Target, a metal-dependent transcriptional regulator from a Thorarchaeota archaeon: MGVKAPSVTSALKRLQDLGMARYQPYRSVTLTKKGQKIGEHLERVHNILKDFFMFIGIEEEIASIDACEIEHIAHPETIDRVTKFVEFIQTAPKKPKWLNHFEEFAATGDRPEDCNC

Starting nanobody: QVQLQESGGGLVQAGGSLKLSCTASGLIDSIKSMGWFRQIARKKREFVASIIIRDGRTNYLDSVKGRFIISRDDAKNTLYLQMNSLKPEDTAVYYCAANKSPNQWFEADKVDYWGQGTQVTVSS

The two are predicted to dock like this:
């Protein structure tokens, strides 16, 4: 994310006030233990969304951008439910039959003739 | 683009083992999943095993589960298939496959990149 210098400093100070980072002007920025946990969670959510978008056919660069944007604007509760649903689908030992029907629908605009999934 | 090169095929007695290798080169960062297919003469290519690059999740054809082990060495960009307790019905040309999508359910008509294949022959 490209931002101007004043807004970067403001953001870093806000993270420090929240106990997530240590910031010293013109020195290094480090994450606290609290900041590391939050960062790991956000990275996991980002990767789940990105992988799902790529799974449904979105090009990697776009999938990465959209995952970041959606995570930023959506409520945590929404993200939680979406990521659990995606993980549930992606960890199935065999491809669900309804995914084949969805792929046909996405290509043609029509549900397959025997789609009672 | 991505190039896949298999090796490790050959002749082995029933009950024996082989380890296949597949080295990827080119735009390898674009690969999100890899797998193995096999082709018995005059039949369609059959899915054998797959692995998701990011998290290591695997999927196997039921008839090879417990006998075959898929794995990957990220540093060498090399996919492996350890084939144990081999049976004559495992005789086939084995193909390395790679996809740009993180999908463990490999379908032959949706594979992005194929290798050239390596022959495995299991004698009875």
């Amino acid at each position: 994310m490209g931002v101007k210098a004043p807004s970067v400093t403001s953001a870093l100070k806000r993270l420090q006030d929240l106990g997530m980072a240590r910031y010293q002007p013109y020195r290094s920025v480090t994450l606290t233990k609290k900041g590391q946990k939050i960062g790991e969670h956000l990275e996991r959510v980002h990767n789940i969304l990105k992988d799902f978008f790529m799974f449904i056919g979105i090009e990697e660069e776009i999938a990465s951008i959209d995952a970041c944007e959606i995570e930023h604007i959506a409520h945590p509760e929404t993200i939680d439910r979406v990521t659990k649903f995606v993980e549930f689908i992606q960890t199935a030992p065999k491809k669900p039959k309804w995914l084949n029907h969805f792929e046909e629908f996405a290509a043609t605009g029509d549900r397959p003739e025997d789609c009672n999934c | 683009q991505v190039q896949l090169q298999e090796s490790g095929g050959g002749l082995v007695q029933a009950g024996g083992s082989l380890k296949l290798s597949c080295t990827a080169s080119g735009l390898i960062d674009s690969i999100k999943s890899m797998g193995w297919f096999r082709q018995i003469a005059r039949k369609k290519r059959e899915f054998v095993a797959s692995i998701i690059i990011r998290d290591g999740r695997t999927n196997y054809l039921d008839s090879v589960k417990g006998r075959f082990i898929i794995s990957r060495d990220d540093a060498k960009n090399t996919l492996y298939l350890q084939m144990n307790s081999l049976k004559p019905e495992d005789t086939a040309v084995y193909y390395c496959a790679a996809n740009k999508s993180p999908n463990q359910w490999f379908e032959a008509d949706k594979v992005d990149y194929w290798g050239q294949g390596t022959q495995v022959t299991v004698s009875s």

The site combined helical target residues, including Asp51, Met54, Phe55 and Gln90, with the loop from Ala92 to Pro96. The binder met it mainly through CDR3, with further contacts from CDR1, CDR2 and the framework. Numbering is sequential along each chain rather than by an antibody scheme, and all mutations are in the binder. Both the structures and the changes in binding were computed, not measured.

The first variant was p.Lys100Glu + p.Ser101Asn + p.Pro102Thr + p.Trp105Tyr, all in CDR3. Binder Lys100 and Ser101 had grazed target Met54, and the proline had rested on target Asp51 and Met54. The tryptophan had spanned target Phe55, Ile89, Gln90, Leu99 and much of the loop. Carrying these mutations, the modelled complex appeared less stable than the starting design, which remained the parent. No reliable pose emerged. A smaller ring at 105 may have covered that surface poorly, but its effect was not isolated.

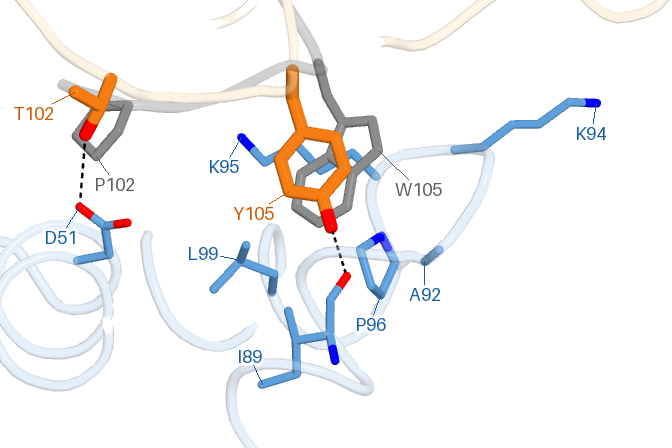
Binder p.Trp105Tyr and p.Pro102Thr (old side chains gray, new orange) with target Asp51, Ile89, Ala92, Lys94, Lys95, Pro96 and Leu99 (blue). Each close-up shows one of several predicted models, with close polar atoms joined by dashes; only those that persist from model to model count as bonds in the text.

In p.Arg54Ile + p.Arg57Lys + p.Pro102Arg + p.Trp105Leu, the same proline and tryptophan changed along with two CDR2 arginines. Binder Arg54 had engaged target Asn47 and Asp51, and binder Arg57 the backbone of target Gln90. Relative to the parent, predicted binding was worse. The variant could not be placed with confidence; losing a salt bridge and a broad aromatic face were both plausible costs.

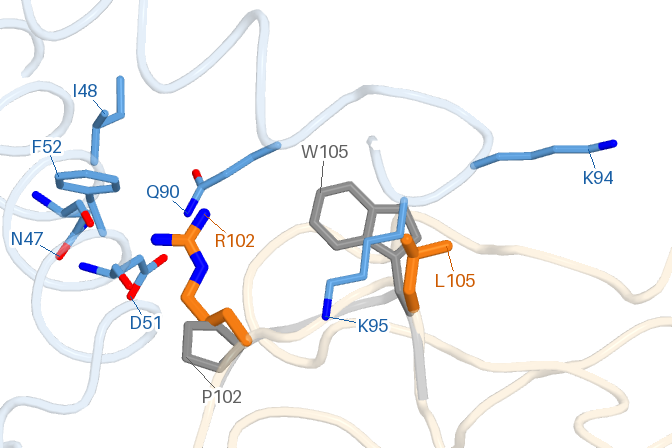
Binder p.Trp105Leu and p.Pro102Arg, laid onto the parent's pose, near target Asn47, Asp51, Gln90, Lys94 and Lys95.

Mutation p.Gln104Leu replaced a CDR3 glutamine that had hydrogen-bonded to the backbone of target Gln90 and Ala92. This variant was predicted to bind more strongly and became the parent. In a shifted pose, the leucine lay against target Thr91 and made a main-chain hydrogen bond with target Gln90. Binder Arg54 and Trp105 gained hydrogen bonds to target Gln90 and the Ile89 backbone, respectively, and binder Asn59 met target Pro93. These gains, with nonpolar packing on the threonine, apparently outweighed losses that included the salt bridge from binder Lys32 to target Glu60.

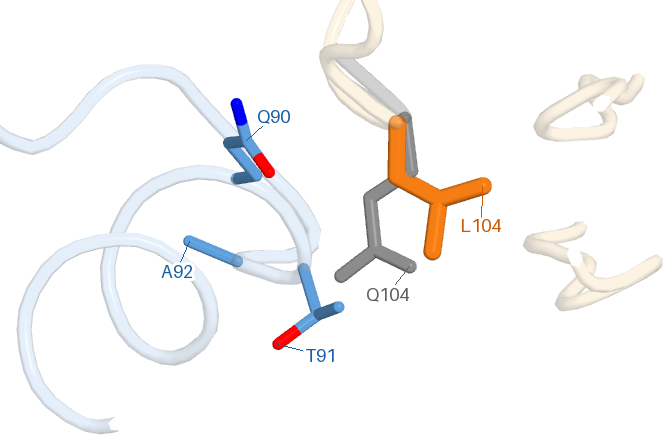
Binder p.Gln104Leu, with the old binder laid onto the new pose, beside target Gln90, Thr91 and Ala92.

Variant p.Arg54Trp + p.Asn59Ser + p.Pro102His + p.Leu104Phe altered the binder's contacts with target Gln90, Pro93 and Thr91, plus a proline now only lightly engaged. The computed complex appeared far less stable than the parent's. Its geometry was uncertain, so crowding by three new aromatic rings remained a guess.

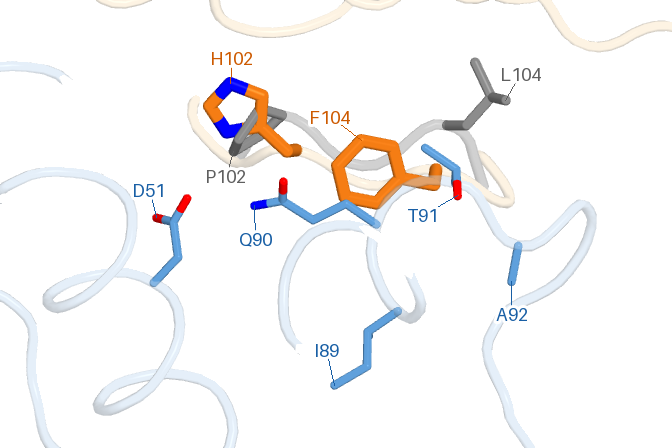
Binder p.Leu104Phe and p.Pro102His, laid onto the parent's pose, near target Asp51 and Ile89 to Ala92.

Next came p.Pro102Asn + p.Trp105Thr. The proline had skimmed target Asp51 and Gln90, while the tryptophan had covered target Phe55 and the loop. Relative to the parent, predicted binding was far worse. No dependable pose was found, but a small threonine seemed unlikely to replace the indole's packing and hydrogen bond.

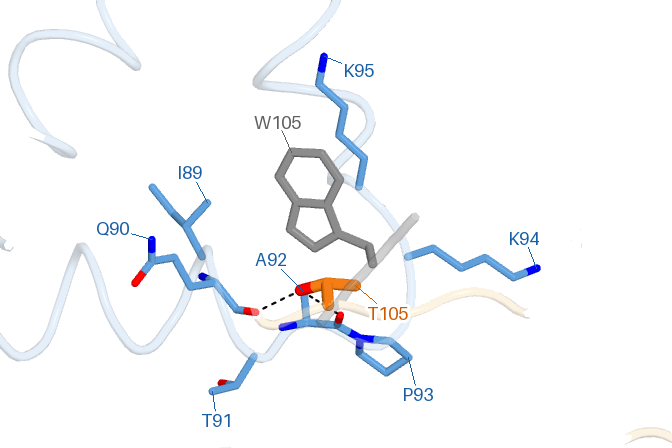
Binder p.Trp105Thr beside target Ile89 to Lys95.

Mutation p.Pro102Ala changed only that proline, at the fringe of target Asp51 and Gln90. The variant was expected to bind more strongly than the parent and was carried forward. Alanine made equally little contact, but binder Trp105 now reached target Leu99. Removing the proline's backbone constraint may have let CDR3 settle better.

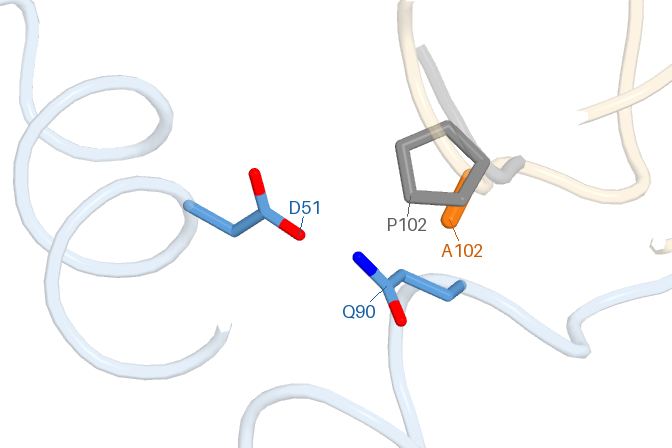
Binder p.Pro102Ala near target Asp51 and Gln90.

In p.Asn103Thr, the outgoing asparagine had leaned on target Phe55. Carrying threonine, the modelled complex appeared about as stable as the parent, which was retained. The new side chain touched target Phe55 and Gln90, binder Lys100 paired with target Glu60, and the binder's Ala102 backbone bonded to target Asp51. The contacts did not explain the lack of gain.

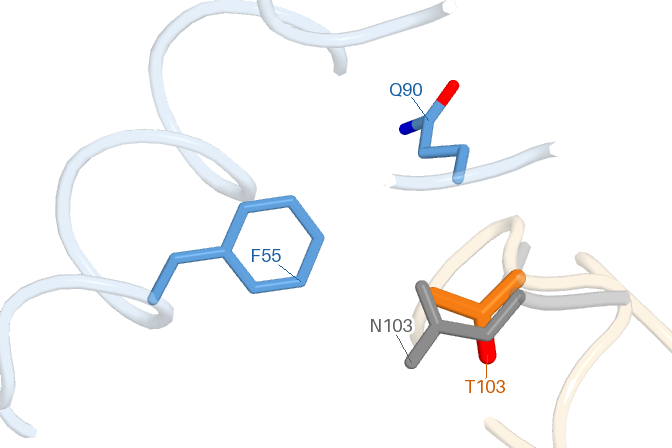
Binder p.Asn103Thr with target Phe55 and Gln90.

Variant p.Lys32Ser + p.Ile52Leu + p.Ser101Leu + p.Asn103Ser spanned all three CDRs. Binder Lys32 and Ser101 had no lasting contacts, the isoleucine had brushed target Gln90, and the asparagine had rested on target Phe55. Relative to the parent, predicted binding was better, and all four mutations were kept. Binder Leu101 lay against target Met54 and Phe55, while the serine at 103 preserved its predecessor's contact. Binder Arg54, Lys100 and Ala102 gained contacts with target Asn47, Glu60 and Gln90, respectively. Covering the hydrophobic patch with leucine was a plausible benefit, although no mutation was tested alone.

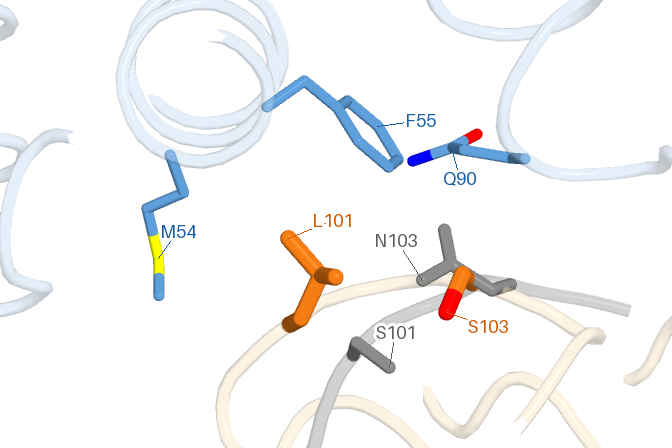
Binder p.Asn103Ser and p.Ser101Leu with target Met54, Phe55 and Gln90.

In p.Ser30Gly + p.Arg57Thr, the CDR1 serine had just reached target Glu60, and the arginine had lain along target Thr91. The variant was predicted to bind about as strongly as the parent and was set aside. Glycine stayed marginal and threonine only grazed target Thr91, suggesting that the long arginine was dispensable.

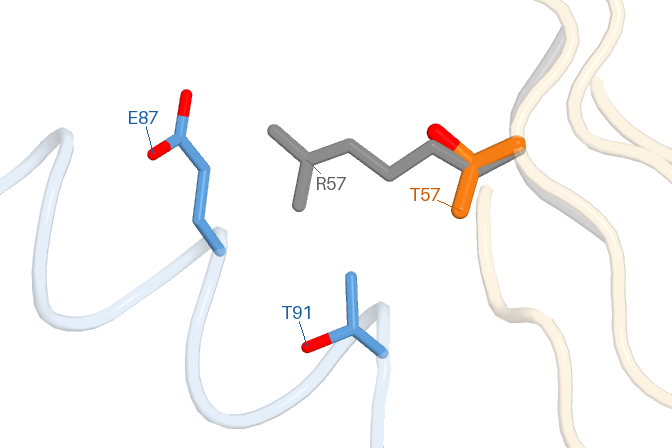
Binder p.Arg57Thr near target Glu87 and Thr91.

Variant p.Asp29Ser + p.Ser103Leu replaced a CDR1 aspartate without a steady partner and the serine beside target Phe55. The modelled complex appeared far less stable than the parent's. Leucine touched target Phe55 and Gln90, but binder Trp105 lost target Phe55 and binder Lys100 lost target Glu60. The larger side chain may have displaced the tryptophan.

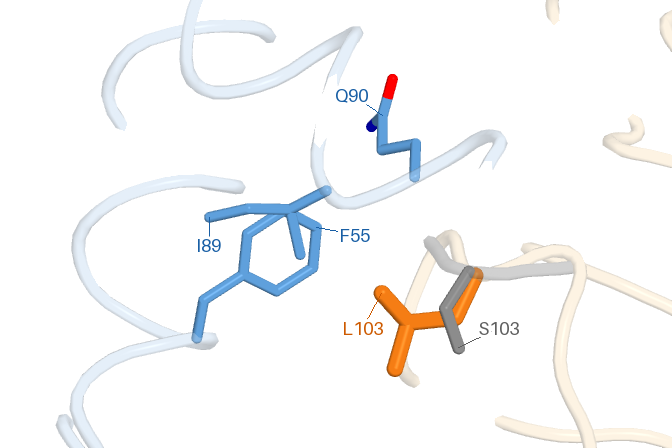
Binder p.Ser103Leu with target Phe55, Ile89 and Gln90.

Mutation p.Asp29Ser then changed that unengaged aspartate alone. Relative to the parent, predicted binding was about the same, and the parent stood. Serine found no stable contact either, which pointed to the leucine at 103 as the source of the preceding loss.

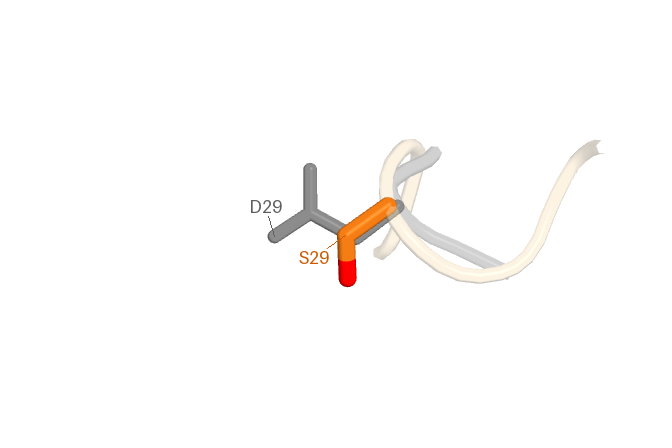
Binder p.Asp29Ser, with no target residue close enough to draw.

With p.Ser103His, a ring replaced the small side chain against target Phe55. This variant was predicted to bind far less strongly than the parent. Histidine contacted target Phe55 and Gln90, while binder Leu101 and Trp105 both came off that phenylalanine. Bulk here seemed to cost the neighbours their hydrophobic packing.

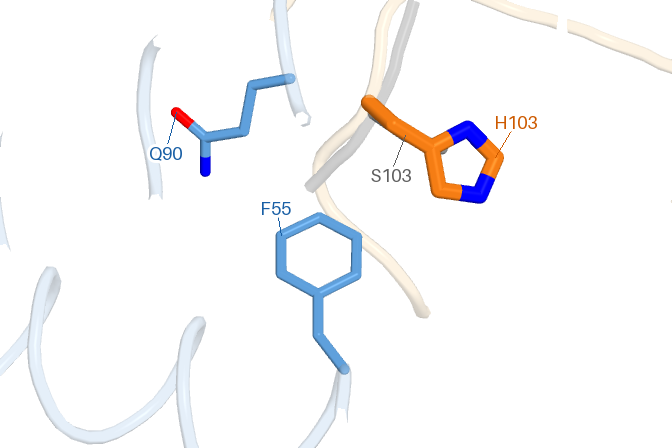
Binder p.Ser103His with target Phe55 and Gln90.

Variant p.Arg54Leu + p.Arg57Leu + p.Ser103Tyr + p.Leu104Trp changed residues that had touched target Asn47, Thr91, Phe55 and Gln90. Carrying these, the computed complex appeared much less stable than the parent. No trustworthy pose resulted, although tyrosine at 103 fitted the suspected crowding.

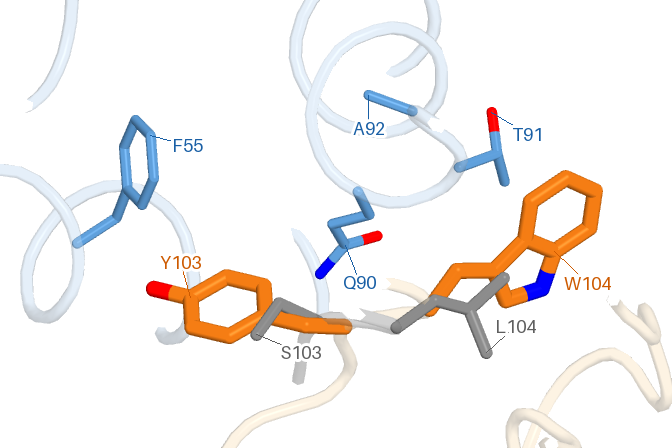
Binder p.Leu104Trp and p.Ser103Tyr near target Phe55, Gln90, Thr91 and Ala92.

In p.Arg54His + p.Arg57Tyr + p.Leu101Ile + p.Leu104Ile, the arginines had met target Asn47 and Thr91, and the leucines had covered target Met54, Phe55 and Thr91. Relative to the parent, predicted binding was far worse. The new contacts could not be established. Isoleucine branches nearer the backbone and may have fitted poorly, but the CDR2 changes could equally have been responsible.

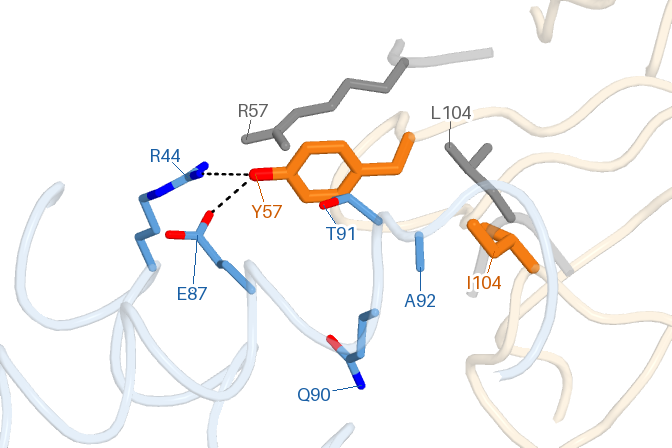
Binder p.Arg57Tyr and p.Leu104Ile near target Arg44, Glu87, Gln90, Thr91 and Ala92.

Mutation p.Ser30Asn lengthened a side chain that had scarcely reached target Glu60. The variant was expected to bind about as strongly as the parent and was not kept. Asparagine made fuller contact with the glutamate, but such polar contact may only have repaid the cost of displacing water.

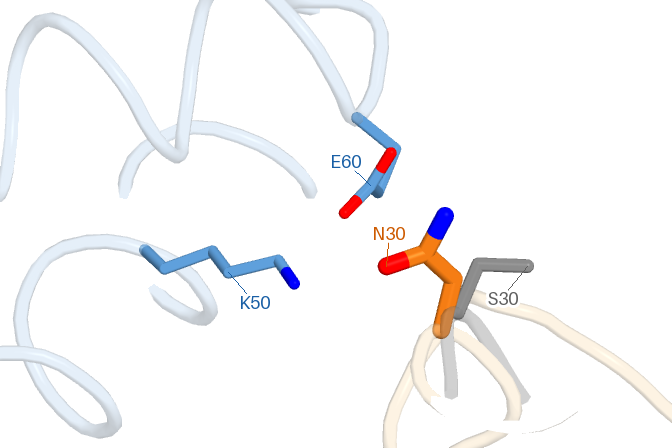
Binder p.Ser30Asn near target Lys50 and Glu60.

In p.Arg54His + p.Ser103Thr, the arginine had hydrogen-bonded to target Asn47 and the serine had adjoined target Phe55. The modelled complex appeared far less stable than the parent's. Histidine touched target Asn47 without the hydrogen bond, and threonine added contact with target Gln90. Binder Trp105 lost target Phe55, and binder Asp55 came near the like-charged target Glu87. Threonine had been tolerated in place of asparagine in an earlier parent, so it could not simply take the blame.

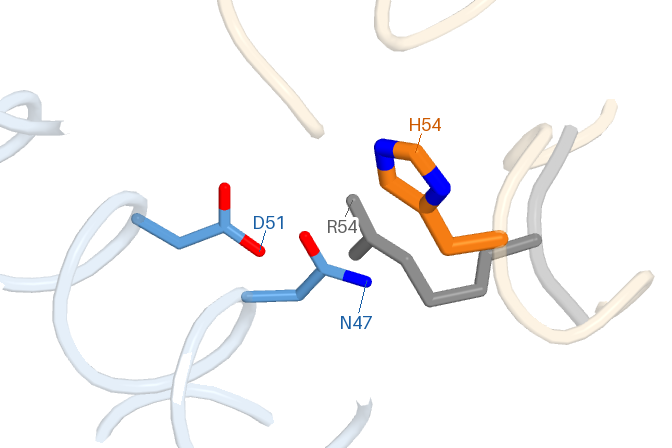
Binder p.Arg54His with target Asn47 and Asp51.

Variant p.Asp55Ser + p.Arg57His replaced a CDR2 aspartate lacking persistent contacts and the arginine on target Thr91. Relative to the parent, predicted binding was better, and both mutations were carried forward. Serine remained unengaged, histidine kept the threonine contact, and binder Leu52 and Asn59 settled against target Gln90 and Pro93, respectively. Removing negative charge near target Glu87 or shortening residue 57 might have allowed a closer fit; the two were not separated.

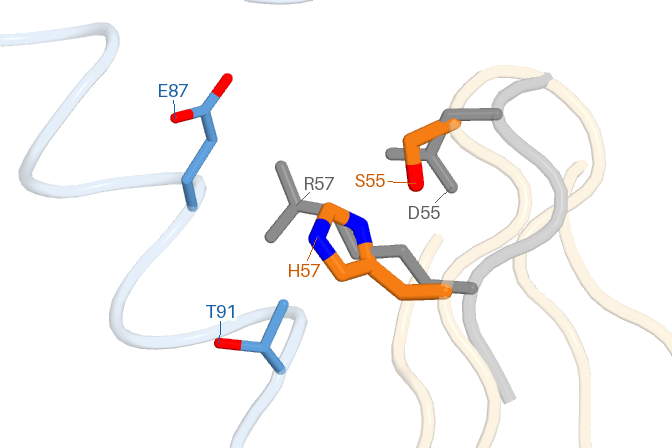
Binder p.Arg57His and p.Asp55Ser near target Glu87 and Thr91.

In p.Ser30Thr + p.Arg54Gln + p.Ser103Phe + p.Leu104Phe, the CDR1 serine had grazed target Glu60, the arginine had formed a salt bridge with target Asp51, and the CDR3 pair had met target Phe55, Gln90 and Thr91. The variant was predicted to bind far less strongly than the parent. Its pose was unresolved, leaving lost charge pairing and aromatic crowding as possible causes.

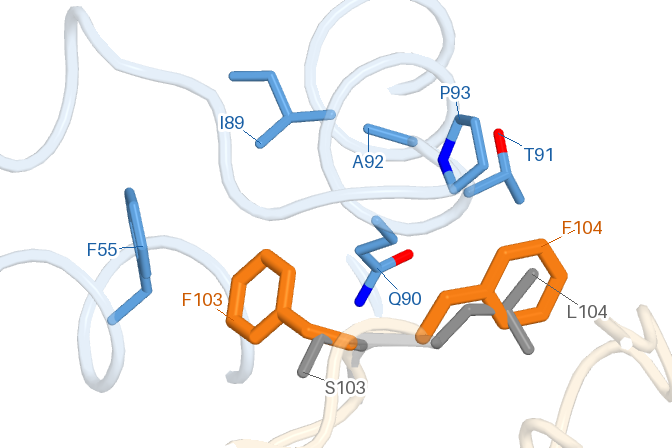
Binder p.Leu104Phe and p.Ser103Phe near target Phe55 and Ile89 to Pro93.

The best design carried p.Lys32Ser + p.Ile52Leu + p.Asp55Ser + p.Arg57His + p.Ser101Leu + p.Pro102Ala + p.Asn103Ser + p.Gln104Leu. It was predicted to bind far better than the start, with moderate confidence in the modelled interface.

Its sequence: QVQLQESGGGLVQAGGSLKLSCTASGLIDSISSMGWFRQIARKKREFVASILIRSGHTNYLDSVKGRFIISRDDAKNTLYLQMNSLKPEDTAVYYCAANKLASLWFEADKVDYWGQGTQVTVSS

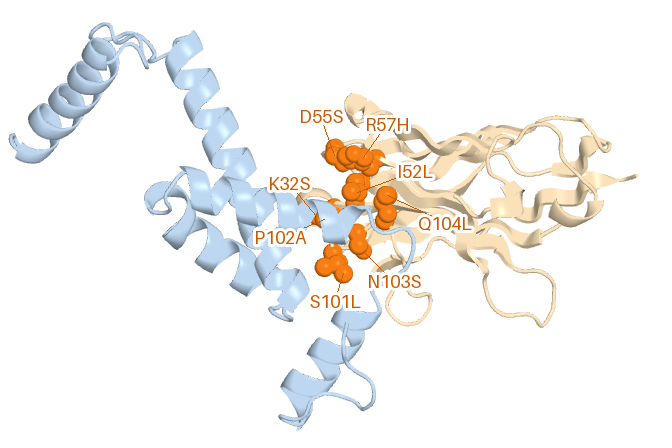
The whole final complex, target pale blue and binder pale orange, with side chains that differ from the start as orange spheres.

The predictions favored a CDR3 that laid hydrophobic side chains across the target's helices and loop. Binder Trp105 covered target Phe55, Leu99 and the loop, binder Leu104 sat on target Thr91, and binder Leu101 covered target Met54 and Phe55. Between them, small residues were preferred: alanine at 102 and serine at 103. Only the gains at 102 and 104 were isolated by single mutations. In CDR2, the favored design held Arg54 against target Asn47 and Asp51, supported by binder Leu52, His57 and Asn59, while the CDR1 changes at 29 and 30 seemed to matter little.

The predictions argued against bulky residues at binder position 103, especially where new contacts came at the expense of the tryptophan's hold on target Phe55. Every variant that replaced binder Trp105 or Arg54, or put an aromatic ring at 104, also had weaker predicted binding, although each carried other mutations too.